# Loop mutations in a nanobody against a bacterial acyl-CoA-binding protein

The surface in question belongs to an acyl-CoA-binding protein from a Myxococcales bacterium. It is mostly helical, edged by loops, and mixes acidic and neutral polar side chains with a few hydrophobic ones. The binder is a nanobody (VHH).

Target sequence: MSREEFDQARSRLDASKRSVDVTTQLELYGLYKQATEGDVQGSRPGALNIKARAKWDAWATRKGMSASEAQQAYVDLANQILEG

Starting nanobody: QVQLVESGGGLVQAGDSLRLSCAASGRTSSKAYRGWFRQALGKEREFVAVINWNGNRTYYTDSVKGRFTISRDNAKNTVYLQMNSLKPEDTAVYYCARVLFVGGAGGRFPVRPKYWGQGTQVTVSS

Structure prediction before any mutation:
């Protein structure tokens, strides 16, 4: 999976105008961070910081995926969203 | 709408094999990820297996690795679960699902089910 296919998937999602629920947005975010920055960094945000905590958790769930694996999963999820 | 119909369940003895089928109809997609889940009495529904659109990526929960095989026939919009060396612990209602593959670390298989079938009972007697 090339970096170009990964970047194109992100652009296609942005252009599609499809409504994407919060859960799926977090999954895309976590895969994107894993693909571009590797394993999750820092400590889990405090319970009152709900948005930051959800984003950290989404990234943490993907800990251990290689960049190539995370890129492929991102492309697959994007394609599933764009279908239909 | 996607409609998923499971078949092939039944009562078998420990050590037997059984093959489940899941036919999809309605607004189907040849590129959808498909999976199997199961729910034993009094327990939460759990992930069993998932297969990607062309069949070249599969993932299994640890308890079924080496015994169960997921496969698909895209011409028939059908997914199969071949269950070998069945154990009483495999007794459950088996559901097929159309799922989003949402990624996960090695050995983990986070999928998020989107559409469910009605389920088929598998009972394995000792």
């Amino acid at each position: 999976m090339s970096r170009e296919e990964f970047d194109q998937a992100r652009s296609r999602l942005d252009a599609s105008k499809r409504s994407v629920d919060v859960t799926t947005q977090l999954e895309l975010y976590g895969l994107y961070k894993q693909a571009t920055e590797g394993d999750v960094q820092g400590s889990r945000p405090g319970a009152l910081n709900i948005k930051a905590r959800a984003k950290w958790d989404a990234w943490a769930t993907r800990k251990g995926m290689s960049a190539s694996e995370a890129q492929q999963a991102y492309v697959d999820l994007a394609n599933q969203i764009l279908e239909g | 709408q996607v409609q998923l119909v499971e078949s092939g369940g039944g009562l078998v003895q420990a050590g037997d094999s059984l093959r489940l089928s899941c036919a999809a109809s309605g607004r189907t997609s040849s590129k959808a990820y498909r999976g199997w889940f199961r729910q034993a009495l009094g327990k939460e529904r759990e992930f069993v297996a998932v297969i990607n659109w062309n069949g070249n990526r599969t993932y299994y929960t640890d308890s079924v690795k080496g015994r169960f095989t997921i496969s698909r026939d895209n011409a028939k919009n059908t997914v199969y679960l071949q269950m070998n060396s069945l154990k009483p612990e495999d007794t459950a209602v088996y559901y097929c699902a159309r799922v989003l593959f949402v990624g996960g670390a090695g050995g983990r298989f986070p999928v998020r089910p989107k559409y469910w079938g009605q389920g088929t009972q598998v009972t394995v007697s000792s």

All structures and outcomes here come from computational prediction, and none has been tested experimentally. Numbering is sequential along each chain and follows no antibody scheme. Mutations are always in the binder, and each variant is built on and compared with the best design so far, called the template. The first template is the starting nanobody, which the model cannot place on the target with confidence.

## Variant 1: Lys31Arg, Phe101Leu, Gly103Pro

This variant has arginine in place of Lys31 in CDR1, with leucine in place of Phe101 and proline in place of Gly103 in CDR3. None of the old residues has a reliable contact. Binding-wise, the variant is predicted to be impaired. Its position is also uncertain, so contacts cannot explain the loss.

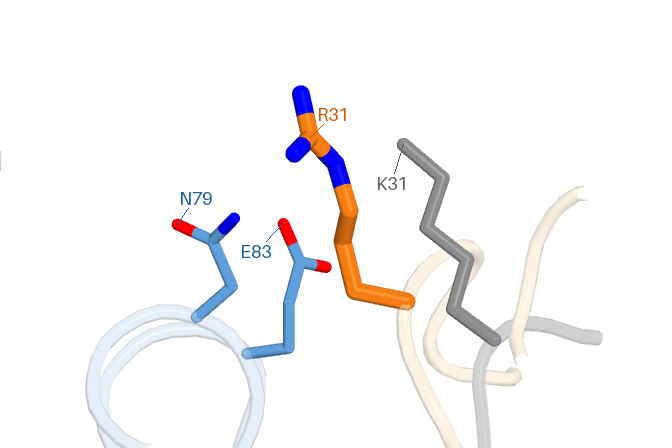
Arginine in place of Lys31 beside target Asn79 and Glu83; in the close-ups, old side chains are gray, new ones orange and target residues blue. Only one of the repeated predictions is pictured each time, with dashes for its possible hydrogen bonds; only those that persist from model to model count as bonds in the text.

## Variant 2: Ser30Ala, Arg57Tyr, Phe101Tyr

Each loop changes, with alanine in place of Ser30 (CDR1), tyrosine in place of Arg57 (CDR2) and tyrosine in place of Phe101 (CDR3). Predicted recognition of the target is poorer than in the template. Neither new tyrosine finds a dependable partner.

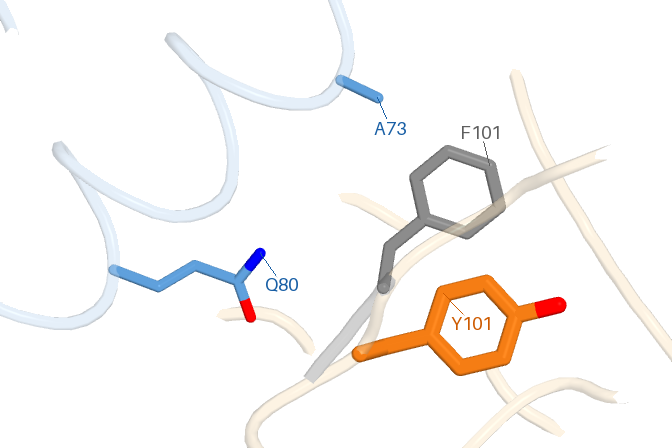
Tyrosine in place of Phe101, with target Ala73 and Gln80.

## Variant 3: Ser29Asp, Phe101Leu, Val102Ser

CDR1 takes aspartate in place of Ser29, while CDR3 takes leucine in place of Phe101 and serine in place of Val102. Introduced into the template, these produce a predicted loss in binding. CDR3 has less hydrophobic bulk, but without a settled complex the cause stays open.

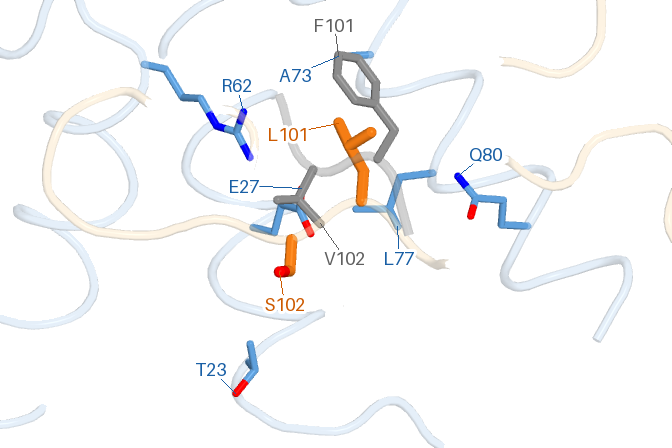
Serine at binder position 102 and leucine at 101, with target Glu27, Leu77 and Gln80.

## Variant 4: Arg57Lys, Val99Tyr, Leu100Glu

Lysine in place of Arg57 keeps a positive charge in CDR2. Tyrosine in place of Val99 and glutamate in place of Leu100 add a ring and an acid early in CDR3. The variant looks like a worse binder in the model, which again offers no trustworthy interface.

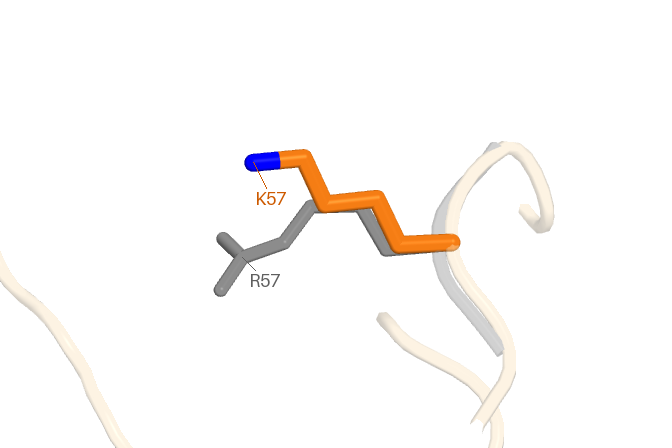
Lysine in place of Arg57, with the old binder overlaid on the new pose and no target residue near enough to draw.

## Variant 5: Phe101Tyr, Ala105Asp, Arg112Tyr

CDR3 receives tyrosine in place of Phe101, aspartate in place of Ala105 and tyrosine in place of Arg112. As a result, predicted affinity decreases. A more negative loop may suit this acid-bearing surface poorly, though no reliable contacts confirm it.

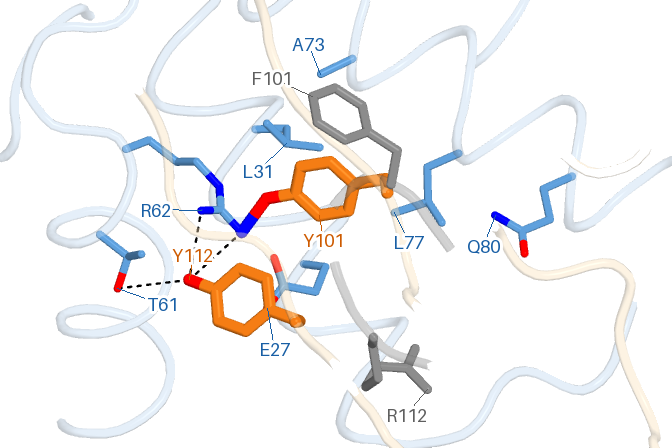
Tyrosines at binder positions 112 and 101, with target Glu27, Arg62, Leu77 and Gln80.

## Variant 6: Leu100Ala, Gly103Ser, Arg112Lys

Here CDR3 carries alanine in place of Leu100, serine in place of Gly103 and lysine in place of Arg112, leaving its charge unchanged. Computed affinity, with the template as reference, decreases. Docking remains uncertain, and the three effects cannot be separated.

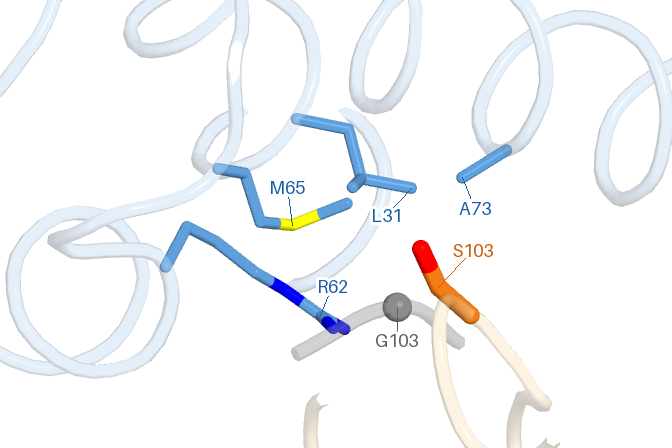
Serine in place of Gly103, with target Leu31, Arg62, Met65 and Ala73.

## Variant 7: Lys31Val, Gly103Tyr, Arg112Lys

Valine in place of Lys31 removes a CDR1 charge, and CDR3 gets tyrosine in place of Gly103 and lysine in place of Arg112. Binding is predicted to be impaired. The added hydrophobic surface yields no well-defined complex.

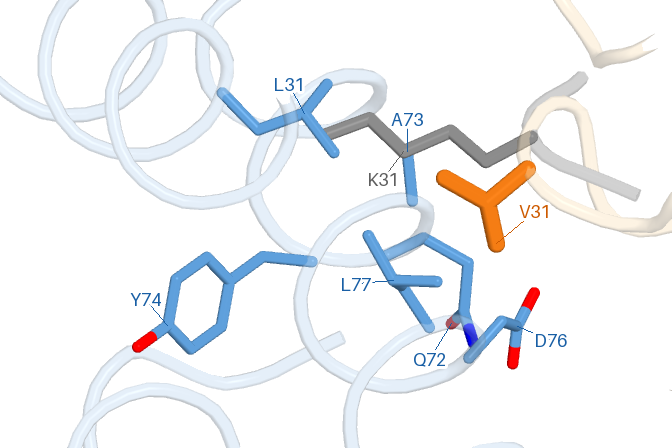
Valine in place of Lys31 near target Gln72, Asp76 and Leu77, with the old binder overlaid on the new pose.

## Variant 8: Ala32Asn, Arg57Glu, Val102Gln

Asparagine in place of Ala32 (CDR1) and glutamine in place of Val102 (CDR3) introduce polar amides, while glutamate in place of Arg57 reverses a CDR2 charge. Modelled recognition is poorer than in the template. There are no firm contacts from which to read a reason.

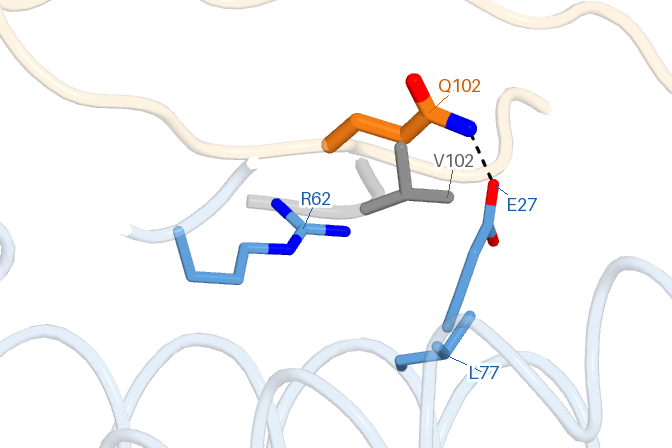
Glutamine in place of Val102, with target Glu27, Arg62 and Leu77.

## Variant 9: Leu100Phe, Phe101Gln, Gly103Glu

This CDR3 has phenylalanine in place of Leu100, glutamine in place of Phe101 and glutamate in place of Gly103. Together they produce a computed loss in binding. Moving the aromatic ring and adding an acid leave the placement unresolved.

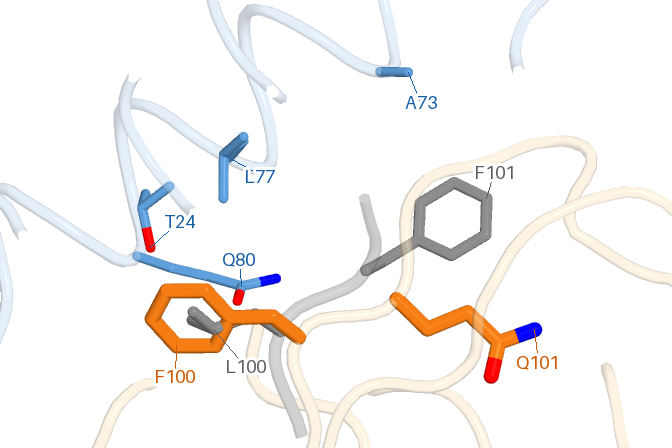
Phenylalanine at binder position 100 and glutamine at 101, with target Thr24, Ala73, Leu77 and Gln80.

## Variant 10: Arg112Thr

The only mutation is threonine in place of Arg112, late in CDR3, where no partner is established. The variant looks like a worse predicted binder than the template. The arginine's charge or reach may be useful, but the uncertain structures cannot show how.

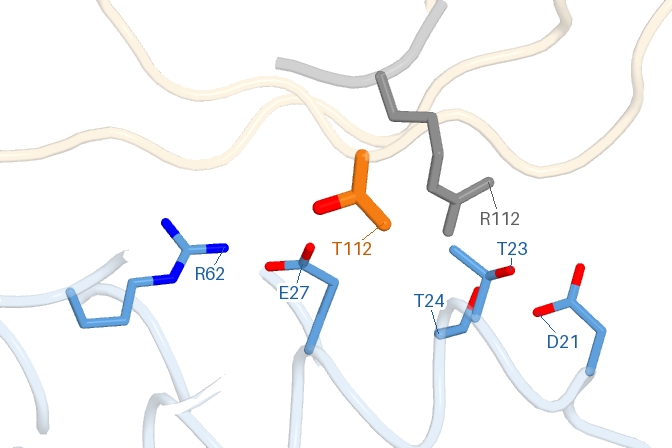
Threonine in place of Arg112, with target Asp21, Thr23, Thr24 and Glu27.

## Variant 11: Ala32Leu, Gly104Leu, Ala105Leu

Leucine goes in place of Ala32 in CDR1 and in place of Gly104 and Ala105 in CDR3, three small residues with no assignable contacts. As a result, predicted affinity increases, and this variant becomes the template.

The nanobody now docks in a defined way. Leu32 rests against target Gly84, Leu105 grazes target Thr61 and Arg62, and Leu104 has no consistent partner. Leucine may supply packing that the small residues could not, and replacing a glycine may steady CDR3. The gain belongs to the three as a set.

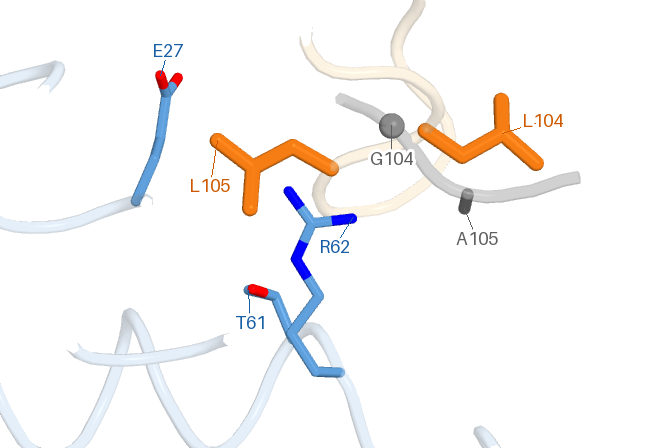
Leucines at binder positions 104 and 105 near target Glu27, Thr61 and Arg62, with the old binder overlaid on the new pose.

## Variant 12: Arg112Lys

Lysine goes in place of Arg112, which now forms a salt bridge with target Asp21, lies against Thr23 and hydrogen-bonds to Thr24. Predicted affinity falls sharply relative to the template, and the defined docking is lost. Lysine keeps the charge but lacks arginine's broad, multi-donor end group, on which this template may depend.

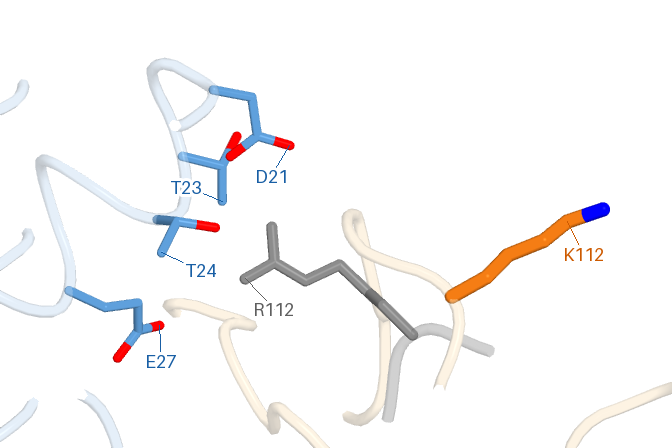
Lysine in place of Arg112, with target Asp21, Thr23, Thr24 and Glu27.

## Variant 13: Lys31Arg, Phe101Leu, Pro110His

The mutations are arginine in place of Lys31, leucine in place of Phe101 and, also in CDR3, histidine in place of Pro110. Lys31 packs against target Asn79 and Glu83, holding the latter by a salt bridge and a backbone-to-backbone hydrogen bond. The Phe101 backbone hydrogen-bonds to target Gln80, and Pro110 only brushes target Glu27. Binding-wise, the variant is predicted to be greatly improved, and it becomes the template.

All three new residues repeat their predecessors' contacts, while Leu105 gains packing against target Gly64. So small a difference hardly explains the size of the gain. CDR3 may sit more comfortably, but no single mutation can be credited. Arg31 and Leu101 were also in variant 1, so their value probably depends on the surrounding sequence.

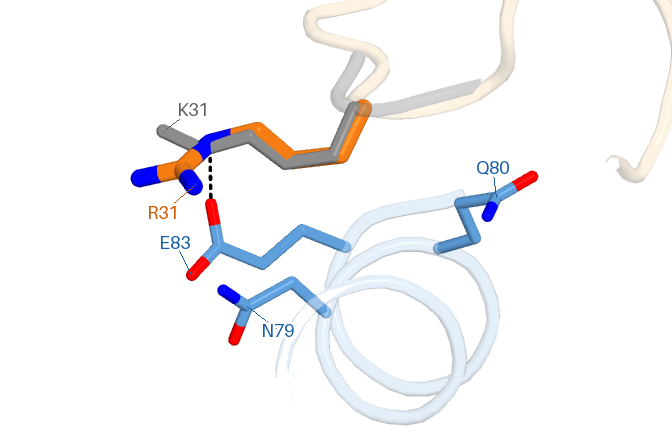
Arginine in place of Lys31, with target Asn79, Gln80 and Glu83.

## Variant 14: Arg112Lys

Lysine in place of Arg112 is tried in the current template. Here the arginine forms salt bridges with both target Asp21 and Glu27, alongside its contacts with Thr23 and Thr24. Predicted recognition is improved over the template, and the lysine is carried forward.

Lys112 keeps only target Asp21, through packing and a salt bridge, while His110 now packs against target Glu27. Lysine may leave that glutamate free for the histidine. This would fit variant 12, where position 110 was still proline, although positions 31 and 101 differed too.

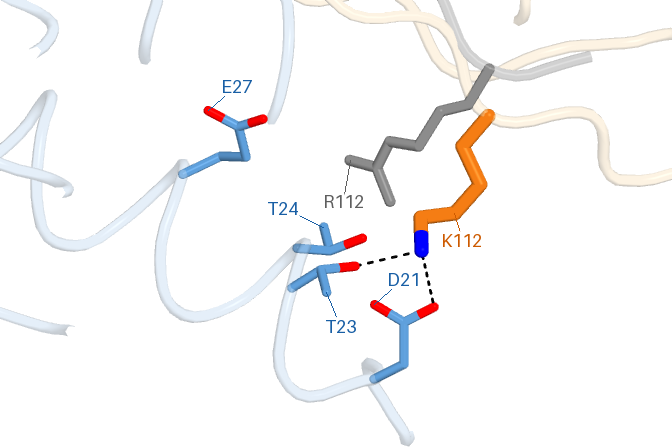
Lysine in place of Arg112, shown with target Asp21, Thr23, Thr24 and Glu27.

## Variant 15: Leu32Gln, Tyr33Arg, Arg108Ser

CDR1 takes glutamine in place of Leu32 and arginine in place of Tyr33, and CDR3 takes serine in place of Arg108. Both CDR1 residues pack against target Gln80, Leu32 also covers target Gly84, and Arg108 just reaches target Thr61. Introduced into the template, the mutations produce a large predicted loss in binding. No reliable placement survives. Polar replacements may spoil the packing around Gln80, though their individual shares are unknown.

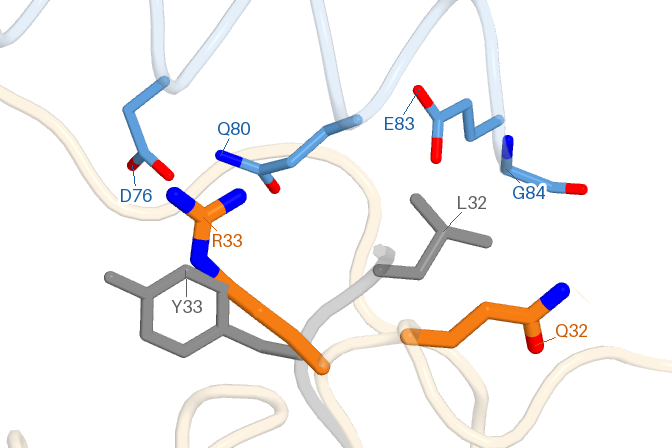
Glutamine at binder position 32 and arginine at 33 near target Gln80, Glu83 and Gly84, with the variant overlaid on the template's pose.

## Variant 16: Val102His

Histidine goes in place of Val102, a CDR3 residue nestled against target Glu27 and Leu77. In the model, the variant looks like a much worse binder, and its docking becomes uncertain. A larger, polar ring probably fits badly where compact valine meets the target's leucine.

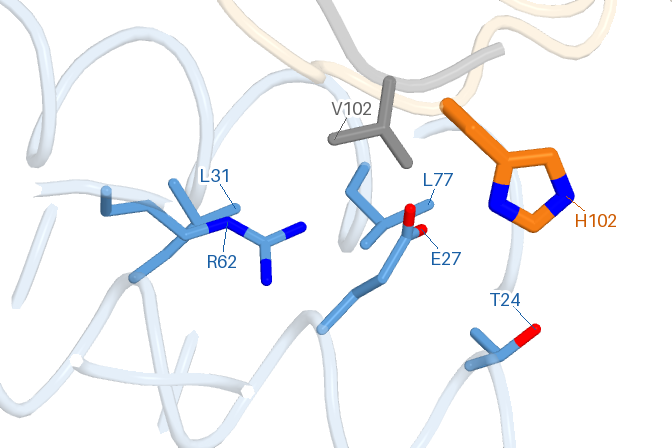
Histidine in place of Val102, with target Glu27, Leu31, Arg62 and Leu77.

## Variant 17: Leu32Val

Valine in place of Leu32 shortens the side chain lying over target Gln80 and Gly84. As a result, predicted affinity decreases steeply, and the model no longer settles on a complex. Hydrophobicity alone seems insufficient. Glycine has no side chain to meet the binder halfway, so leucine's reach and shape probably matter.

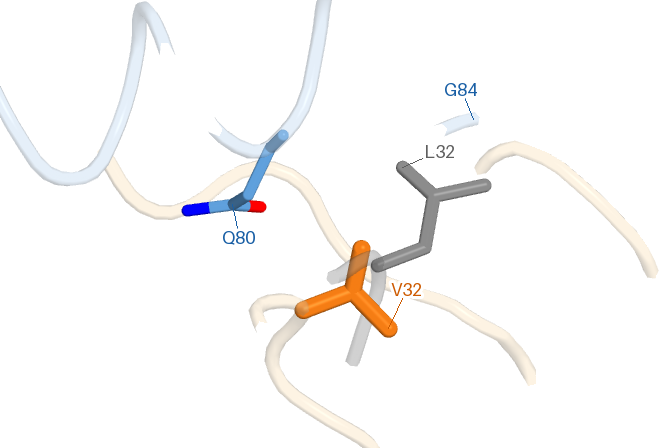
Valine in place of Leu32, with target Gln80 and Gly84.

## Variant 18: Leu32Tyr, Leu100Thr, His110Lys

This variant has tyrosine in place of Leu32, threonine in place of Leu100 and lysine in place of His110. Both leucines pack against target Gln80, Leu32 also against Gly84, and His110 packs against and hydrogen-bonds to target Glu27. Computed affinity decreases greatly relative to the template, with no dependable interface remaining. Tyrosine may be too bulky, threonine too small or lysine a poor substitute for the ring, and this variant cannot distinguish among them.

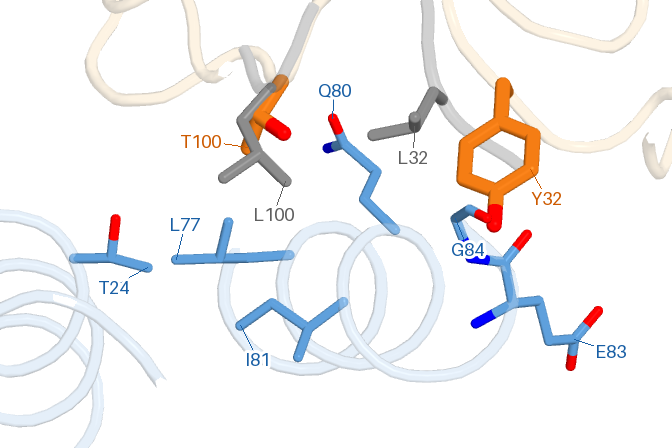
Tyrosine at binder position 32 and threonine at 100 near target Leu77, Gln80 and Gly84, with the variant overlaid on the template's pose.

## The resulting design

The best design overall is variant 14, which carries Arg31, Leu32, Leu101, Leu104, Leu105, His110 and Lys112. It is predicted to bind far better than the starting nanobody, through a confidently modelled interface.

Final sequence: QVQLVESGGGLVQAGDSLRLSCAASGRTSSRLYRGWFRQALGKEREFVAVINWNGNRTYYTDSVKGRFTISRDNAKNTVYLQMNSLKPEDTAVYYCARVLLVGLLGGRFHVKPKYWGQGTQVTVSS

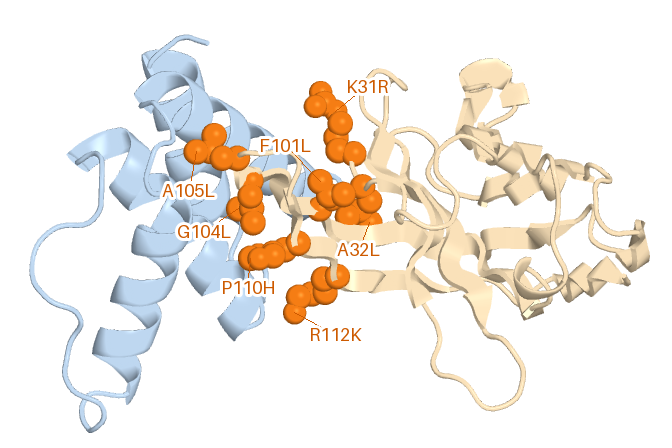
The final complex, with the target pale blue, the binder pale orange and side chains that differ from the start as orange spheres.

## What the predictions favor on this target

The predictions favor close packing around target Gln80. Binder Leu32, Tyr33 and Leu100 all lie against it, and the Leu101 backbone hydrogen-bonds to it. Position 32, which also covers target Gly84, appears to need leucine's size and shape. Compact, nonpolar Val102 suits the spot at target Glu27 and Leu77. Binder Leu104 covers target Thr61 and Arg62, and Leu105 covers Gly64 and Met65, although neither leucine was tested alone.

The target's acids favor basic or hydrogen-bonding partners: binder Arg31 for Glu83, His110 for Glu27 and Lys112 for Asp21. Lysine is preferred at 112 only in the template that already has Arg31, Leu101 and His110. Without those three, arginine is favored.

The changes to avoid are valine at binder position 32, histidine at 102 and, on weaker evidence, threonine at 112. Glutamine or tyrosine at 32 and newly added acidic residues also appear only in variants with poorer predicted binding, though always alongside other mutations.